# Fitting a minibinder to a helical patch on an acetyltransferase

How does a small protein bind a surface where greasy and charged side chains lie side by side? The target, aminoalkylphosphonate N-acetyltransferase from Cytophagales, poses this problem at a mostly helical site that mixes methionine, phenylalanine, leucine and valine with aspartates and arginines. Covering nonpolar groups is generally favorable, whereas taking water away from a charge carries a cost that a partner has to repay.

The target sequence is: MRELDLSIRPATDKDADILYTMICGLENKVMDRMNFDFVFLRNIRNDAIRYYIAEYGQQPVGMGSCHIQALLHHAALVGEIQEMYVEEAFRSKAIGKMLMGYLVDFAKSKGAIQLEVTSRNYRESAHRFYQREGFEKSHVKLVRYF

The starting design, a minibinder of 86 residues, is: SEDERVRSYVSEEELRRVARAGAERYLEIMAREGKYVSLSLDDLSEELYDFIRLYLKIALKEGVKDMKKALREAVAKYISIQKKFQ

The predicted pose of the binder on its target:
Amino acid sequence: MRELDLSIRPATDKDADILYTMICGLENKVMDRMNFDFVFLRNIRNDAIRYYIAEYGQQPVGMGSCHIQALLHHAALVGEIQEMYVEEAFRSKAIGKMLMGYLVDFAKSKGAIQLEVTSRNYRESAHRFYQREGFEKSHVKLVRYF
Amino acid sequence: SEDERVRSYVSEEELRRVARAGAERYLEIMAREGKYVSLSLDDLSEELYDFIRLYLKIALKEGVKDMKKALREAVAKYISIQKKFQ
């Protein structure tokens, strides 16, 4: 049976394995597990940070995150999507759009005045998706590695 | 479950006791160094408890035999990372 049973739920501290697997897939590399766990456990307990997991049936198929920061140059709270991932076999606009709805609602519920996302320049389909979801390409991110 | 396998070697009560002791040790180190810590003992204890659980699950999958040693290593690793993030 291929019936639709898509749902979004907030992550808990029980989801470290699920999220580790997805993030390794997103970054196409094996992450340091102990550093990952430390960062995840710190972030999952922070009320200004939210992780959502998308499920098909009981199978995790995607995730998204939002971090809320108070920024001086806005004199306000701003949300930032730091991770957005959907399994390749399940890449449809419905799952991404559902995750986005939850992330937008979270940012609004925290009083953020805007939501931002950064995506690598080569991820053109992701850029088209974000623009359809109302994001403007108004900024450039510059990175200096150490 | 993997949680049940860990508990066959180290009890829930011991895990929580070790986590609290580890959090206390971290706070003592930071106090001695004059460094501010924004997390409470309770918050640190709960976070360290979960970190230990995850560490021990991985240790079991990798065939580690000495769970008491793995427990001590988990606490030491957590403190090391925590200091780095301060």

All structures here are computed, and every outcome is a judgment of the modelled interface, not a measurement. Each mutant is made from the best design so far, called the current lead, and is compared with it.

## Helix 3 and the target's arginines

True or false: compared with the starting design, Glu47Gln in the binder's helix 3 changes predicted binding very little. False; predicted binding deteriorates sharply, and the starting design remains the current lead.

The binder's Glu47 lies against the target's Arg42 and forms a salt bridge with it. Glutamine is similar in size but neutral, and it only grazes the target's Leu41, Arg42 and Arg45. Other binder residues lose their hold too: Leu39 leaves Arg42, Gln82 loses its hydrogen bond to that arginine, and Phe51 comes away from Leu41. A new salt bridge from the binder's Glu46 to Arg45 evidently does not compensate. Position 47 seems to help seat this whole region.

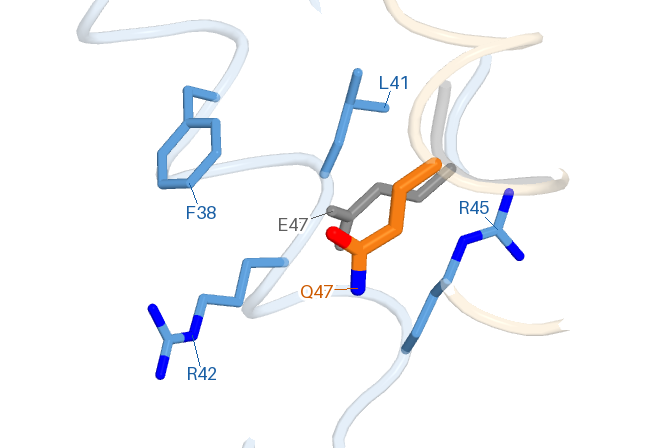
Glu47Gln, with the old side chain in gray, the new one in orange, and the target's Phe38, Leu41, Arg42 and Arg45 in blue. Dashes in these pictures mark polar contacts in a single prediction; only those that persist from model to model count as bonds in the text.

Would you expect the Glu46Ile mutant, altered one residue earlier in the helix, to bind more tightly or more loosely than the current lead? Neither; it is predicted to bind about as well, and the change is not kept.

The binder's Glu46 hardly reaches the target's Arg45, whereas isoleucine rests against it. The binder's Arg53 also gains a salt bridge with the target's Asp13. Added contacts, then, need not make a better design.

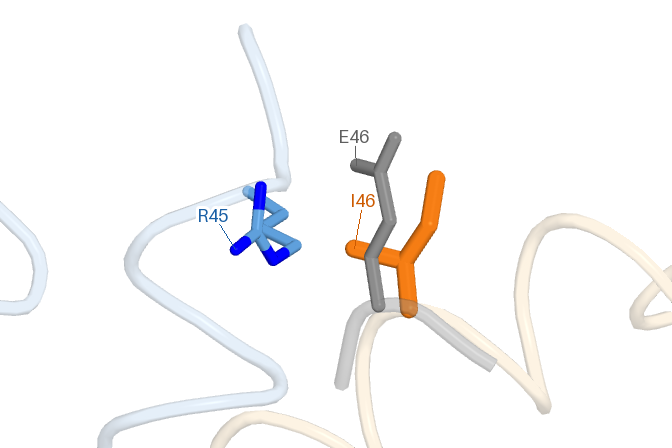
Glu46Ile beside the target's Arg45.

## The nonpolar patch and the binder's amino terminus

After Phe51His in helix 3, does the binder hold the target more or less avidly? Much less avidly, according to the prediction, so Phe51 stays.

The binder's phenylalanine lies against the target's Phe38 and Leu41. Histidine, smaller and more polar, gives up both and contacts the target's Met34 instead. The likely lesson is that this spot needs a broad hydrophobic surface, which an aromatic ring containing two nitrogens supplies poorly.

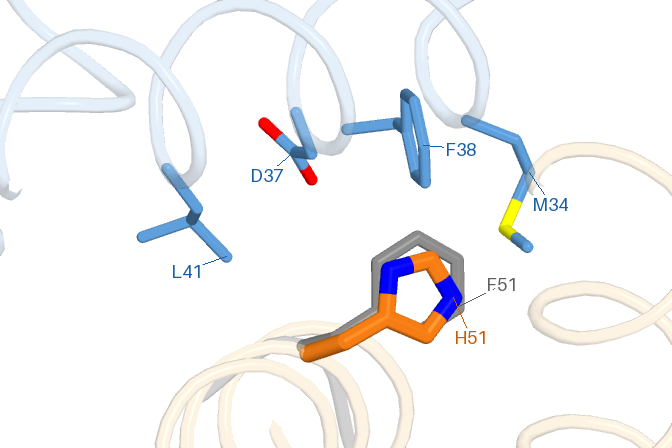
Phe51His among the target's Met34, Asp37, Phe38 and Leu41.

True or false: Glu2Val, at the start of the binder's helix 1, makes little difference to computed binding. True, and the current lead is unchanged.

The binder's Glu2 sits near the target's Asp17, bringing two negative charges together. Valine removes that pairing and makes no lasting contact of its own. Perhaps the repulsion is mild to begin with, as water can screen charges at the end of a chain.

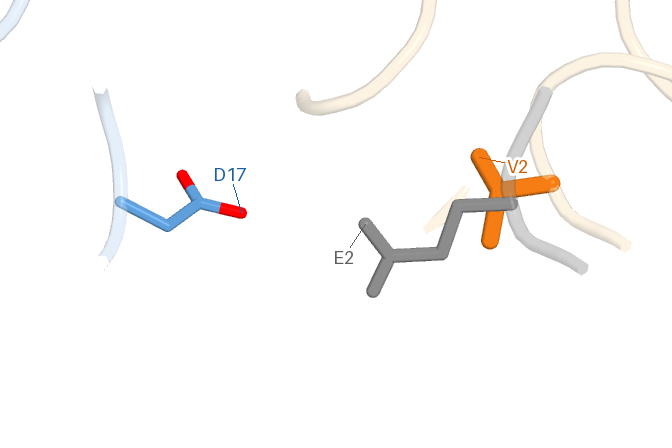
Glu2Val with the target's Asp17.

Can you say whether Ile81His, in the binder's helix 4, gives tighter or looser binding than the current lead? Far looser, in the model, and Ile81 is retained.

Isoleucine spans the target's Met34 and Phe38. Histidine still touches Phe38 and adds a hydrogen bond to the target's Asn35, but it loses Met34, while the binder's Leu39 slips off the target's Arg42. A hydrogen bond that water could equally provide is probably poor payment for lost hydrophobic contact.

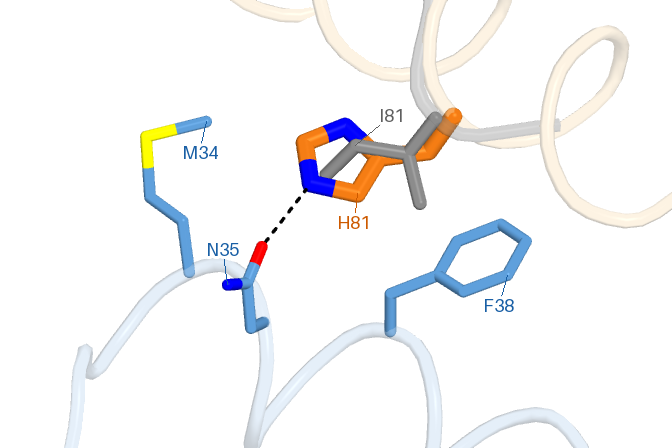
Ile81His next to the target's Met34, Asn35 and Phe38.

With Glu2Ser in helix 1, is the target bound more or less avidly? Apparently neither; predicted binding looks unchanged, and Glu2 stays.

Like valine, serine removes the negative charge near the target's Asp17 without settling against anything. Acidic, nonpolar and small polar side chains all fare alike, which suggests that the binder's position 2 contributes little.

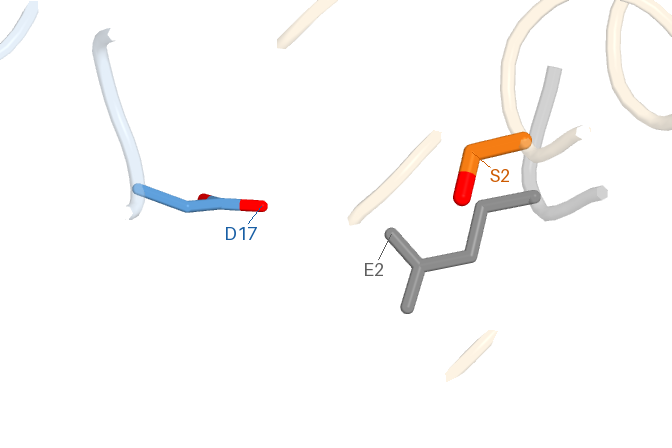
Glu2Ser with the target's Asp17.

## Helix 3 and the target's aspartates

True or false: compared with the current lead, Lys61Arg in helix 3 barely alters predicted binding. False; predicted binding improves, and this mutant becomes the current lead.

The binder's Lys61 only brushes the target's Asp17, but arginine forms a salt bridge with it. Both side chains are positive, so the gain plausibly comes from arginine's reach and its flat guanidinium group, which pairs well with a carboxylate. That appears to outweigh the nearby positive charge of the target's Arg33. Elsewhere, the binder's Phe51 picks up the target's Met34, and its Leu39 loses the target's Arg42.

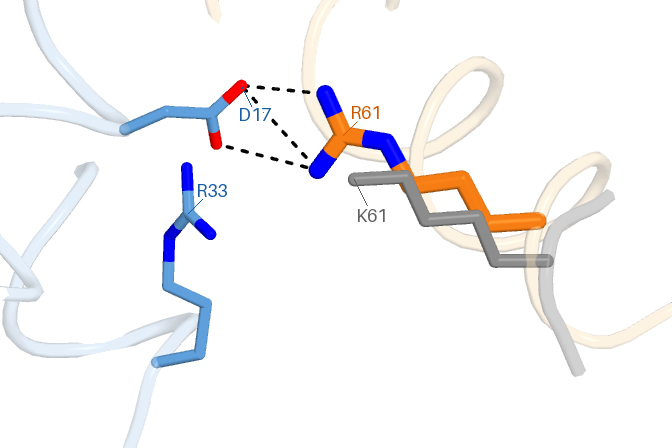
Lys61Arg near the target's Asp17 and Arg33.

Would you expect Leu54Arg, in the middle of the same helix, to tighten or loosen binding? It loosens predicted binding greatly, so Leu54 is kept.

The binder's leucine nestles among the target's Ala16, Asp37 and Leu41. Arginine keeps Ala16 and forms salt bridges with the target's Asp17 and Asp37, but it also approaches the target's Arg33. Both position 54 and the binder's Phe51 lose contact with Leu41. The new ion pairs apparently cannot repay the disrupted packing and the cost of fitting a charge into this space.

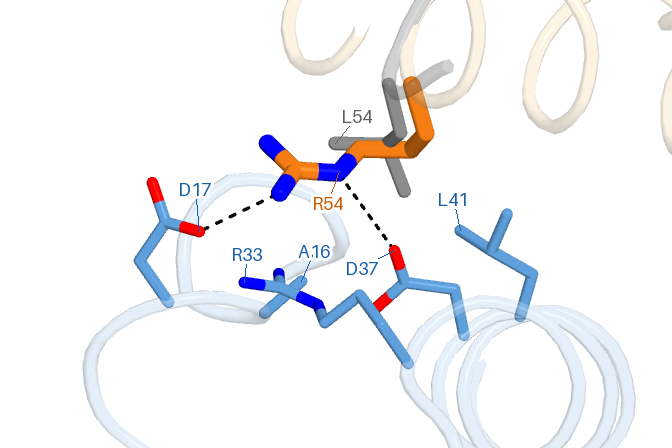
Leu54Arg among the target's Ala16, Asp17, Arg33, Asp37 and Leu41.

After Asp50Leu, one turn earlier in helix 3, does the binder hold on more or less avidly? More avidly, the prediction suggests. The change joins Lys61Arg in the current lead.

The binder's Asp50 touches the target's Leu41 and forms a salt bridge with its Arg45, but lies close to its negative Asp13. Leucine rests against both Asp13 and Leu41 with no charge conflict. Meanwhile, Arg45 finds other binder partners, pairing with Asp43 and leaning on Glu46. Relief of repulsion and a better nonpolar fit may both contribute, with the lost salt bridge replaced nearby.

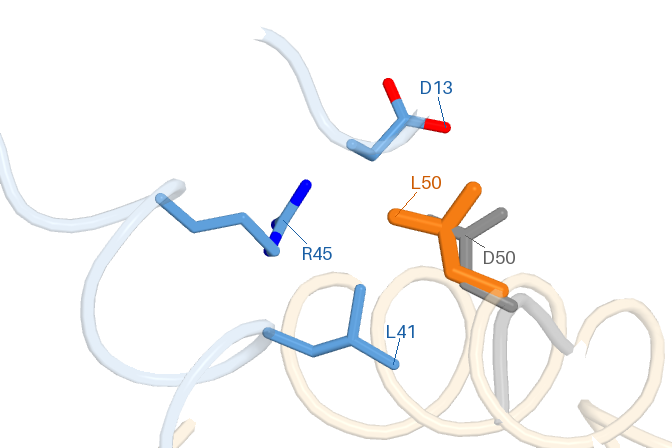
Asp50Leu with the target's Asp13, Leu41 and Arg45.

## The two ends of the binder

True or false: Phe85Met, near the end of helix 4, leaves modelled binding much as it is. True, and the change is not carried forward.

The binder's Phe85 covers the target's Phe38 and Val39. Methionine preserves both contacts and also reaches the target's Asn35. A flexible hydrophobic chain seems to serve here as well as a ring.

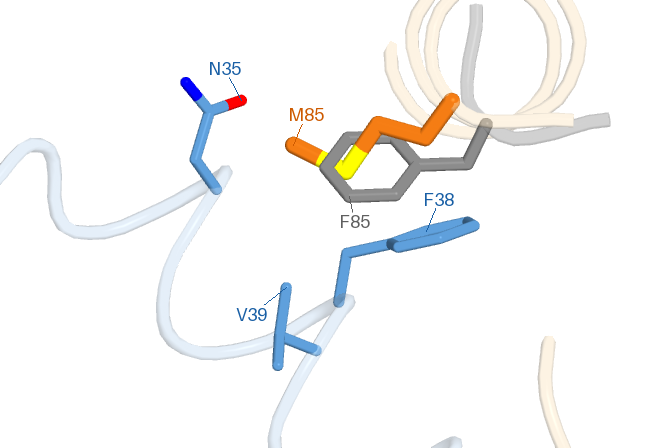
Phe85Met beside the target's Asn35, Phe38 and Val39.

Can you tell whether the Asp3Glu mutant, altered in helix 1, binds more tightly or more loosely than the current lead? Neither; its computed binding is about the same, and Asp3 stays.

The change lengthens the side chain by one carbon and preserves its charge. Neither version makes a persistent contact with the target in this comparison, which fits the lack of effect.

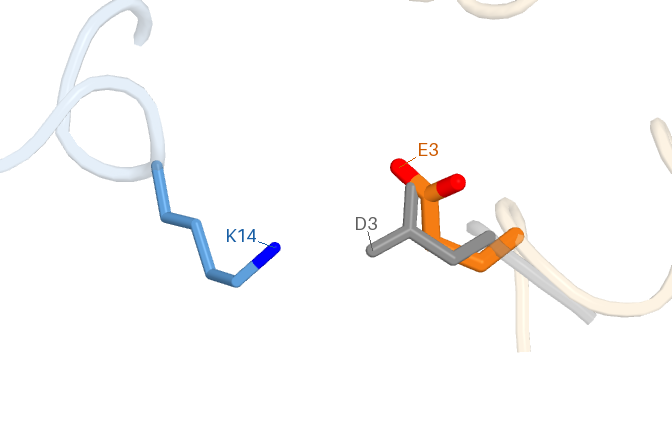
Asp3Glu with the target's Lys14.

## Around the target's Phe38 and Arg42

After Glu47Leu in helix 3, is binding more or less avid? Apparently neither; the prediction hardly moves, and the current lead keeps Glu47.

Leucine gives up the salt bridge with the target's Arg42 but lies against the target's Leu41, Arg42 and Arg45. A negative charge is therefore not essential here. Arginine has a hydrocarbon stem as well as a charged tip, so either nonpolar packing or an ion pair may suffice, and glutamine presumably offers neither well.

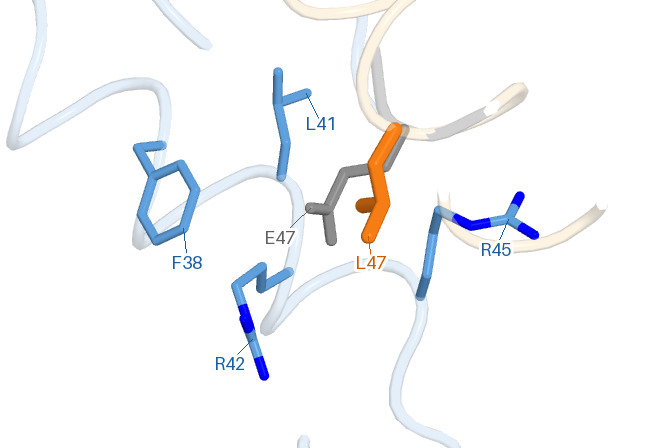
Glu47Leu among the target's Phe38, Leu41, Arg42 and Arg45.

True or false: compared with the current lead, Gln82Ala in helix 4 changes predicted binding very little. False; binding is predicted to improve. The current lead now carries Asp50Leu + Lys61Arg + Gln82Ala.

The binder's Gln82 touches the target's Phe38 and forms a hydrogen bond to its Arg42. Alanine keeps the Phe38 contact and drops the bond, while the binder's Leu39 returns to Arg42. One reading is that a small side chain lets the surfaces settle together. Alanine's preference for helices may help as well.

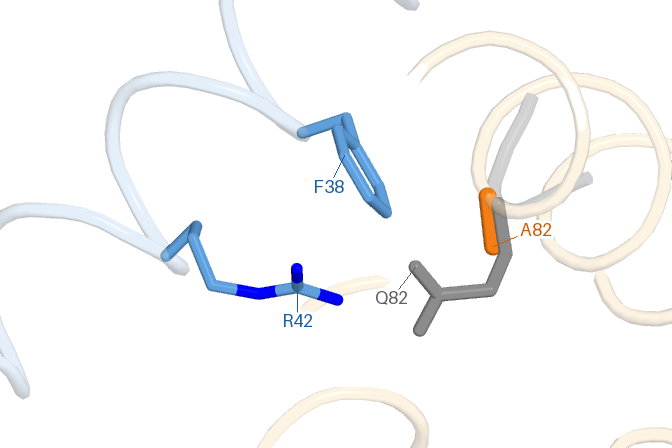
Gln82Ala next to the target's Phe38 and Arg42.

Would you expect Leu39Gln, in the loop before helix 3, to give tighter or looser binding? Neither; the mutant is predicted to bind about as well, and Leu39 remains.

The binder's leucine leans on the target's Arg42, which glutamine only skims. This contact appears to be worth little, so its return is unlikely to be the main reason for the gain with Gln82Ala.

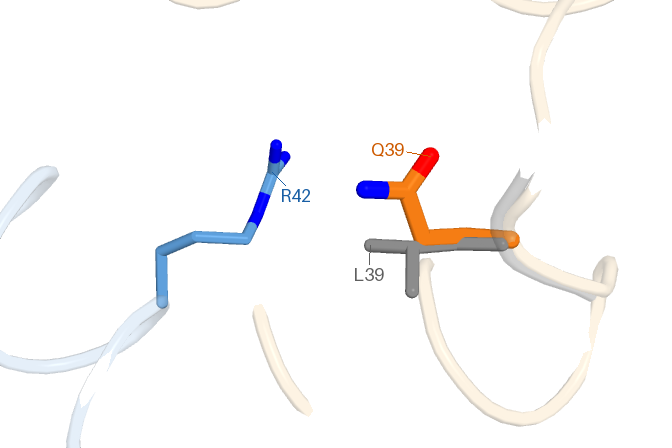
Leu39Gln beside the target's Arg42.

When Glu47Gln is made in the current lead, does the binder hold the target more or less avidly? Less avidly, it seems, though the predicted loss is smaller than in the starting design. Glu47 stays.

This time glutamine remains against the target's Arg42 and forms a hydrogen bond with it, as does the binder's Tyr78. These contacts may soften the loss, but neutral hydrogen bonds apparently match neither glutamate's salt bridge nor leucine's broader packing. The cost of a change depends on its surroundings.

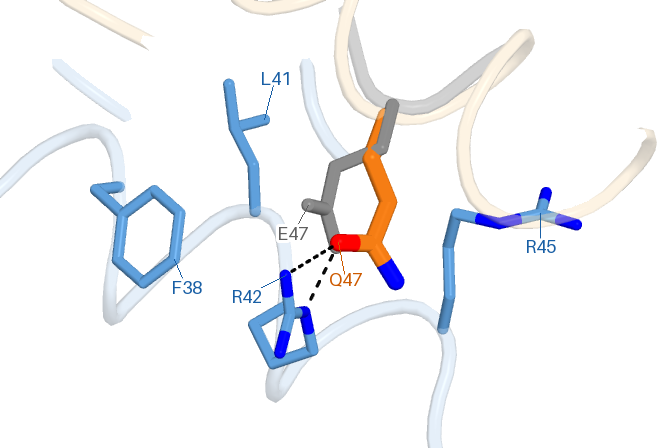
Glu47Gln with the target's Phe38, Leu41, Arg42 and Arg45.

True or false: Ala82Leu in helix 4 has little effect on computed binding. False; computed binding deteriorates, and Ala82 is kept.

Both side chains touch the target's Phe38, so the contacts alone do not explain the result. Since alanine outperforms both polar glutamine and nonpolar leucine, size probably matters more than polarity at the binder's position 82.

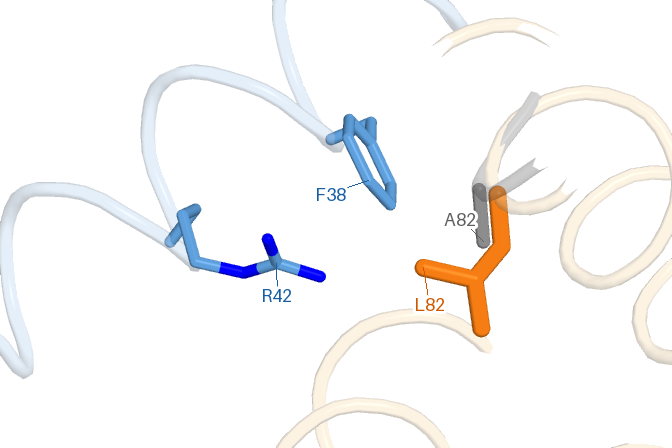
Ala82Leu near the target's Phe38 and Arg42.

## The whole interface

The best design overall is Asp50Leu + Lys61Arg + Gln82Ala. It is predicted to bind far better than the starting design, and its interface is modelled with confidence.

Its sequence is: SEDERVRSYVSEEELRRVARAGAERYLEIMAREGKYVSLSLDDLSEELYLFIRLYLKIALREGVKDMKKALREAVAKYISIAKKFQ

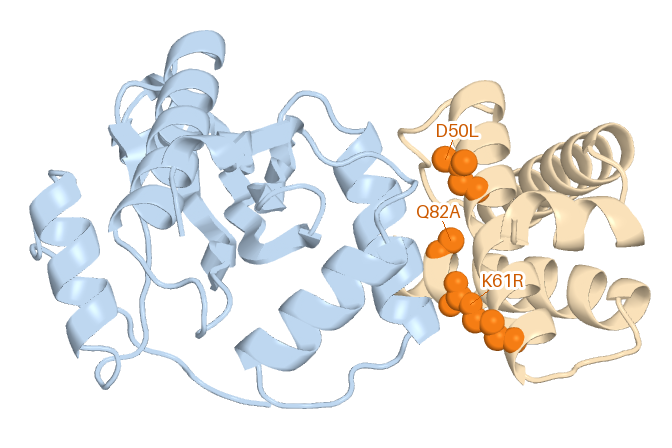
The whole final complex, with the target in pale blue, the binder in pale orange, and the side chains that differ from the start as orange spheres.

The predictions favor a binder whose helices 3 and 4 cover the target's Met34, Phe38 and Leu41 with hydrophobic side chains. The binder's Phe51, Leu54 and Ile81 appear to carry this core. Its Tyr55, Ile58, Lys77 and Tyr78 also contact the target, but no mutant tests them. Beside the core, the binder does better with leucine than aspartate at position 50 and best with a small alanine at 82, while 85 accepts phenylalanine or methionine.

At the charged edges, the predictions favor arginine at binder position 61, reaching the target's Asp17, and either glutamate or leucine at 47, against the target's Arg42. Binder positions 2, 3, 39 and 46 are indifferent to the changes tried.

The choices to avoid in the binder are histidine at 51 or 81, arginine at 54, glutamine at 47 and bulk at 82. On this target, a new hydrogen bond or salt bridge is predicted to be a poor trade when it costs packing in the hydrophobic core.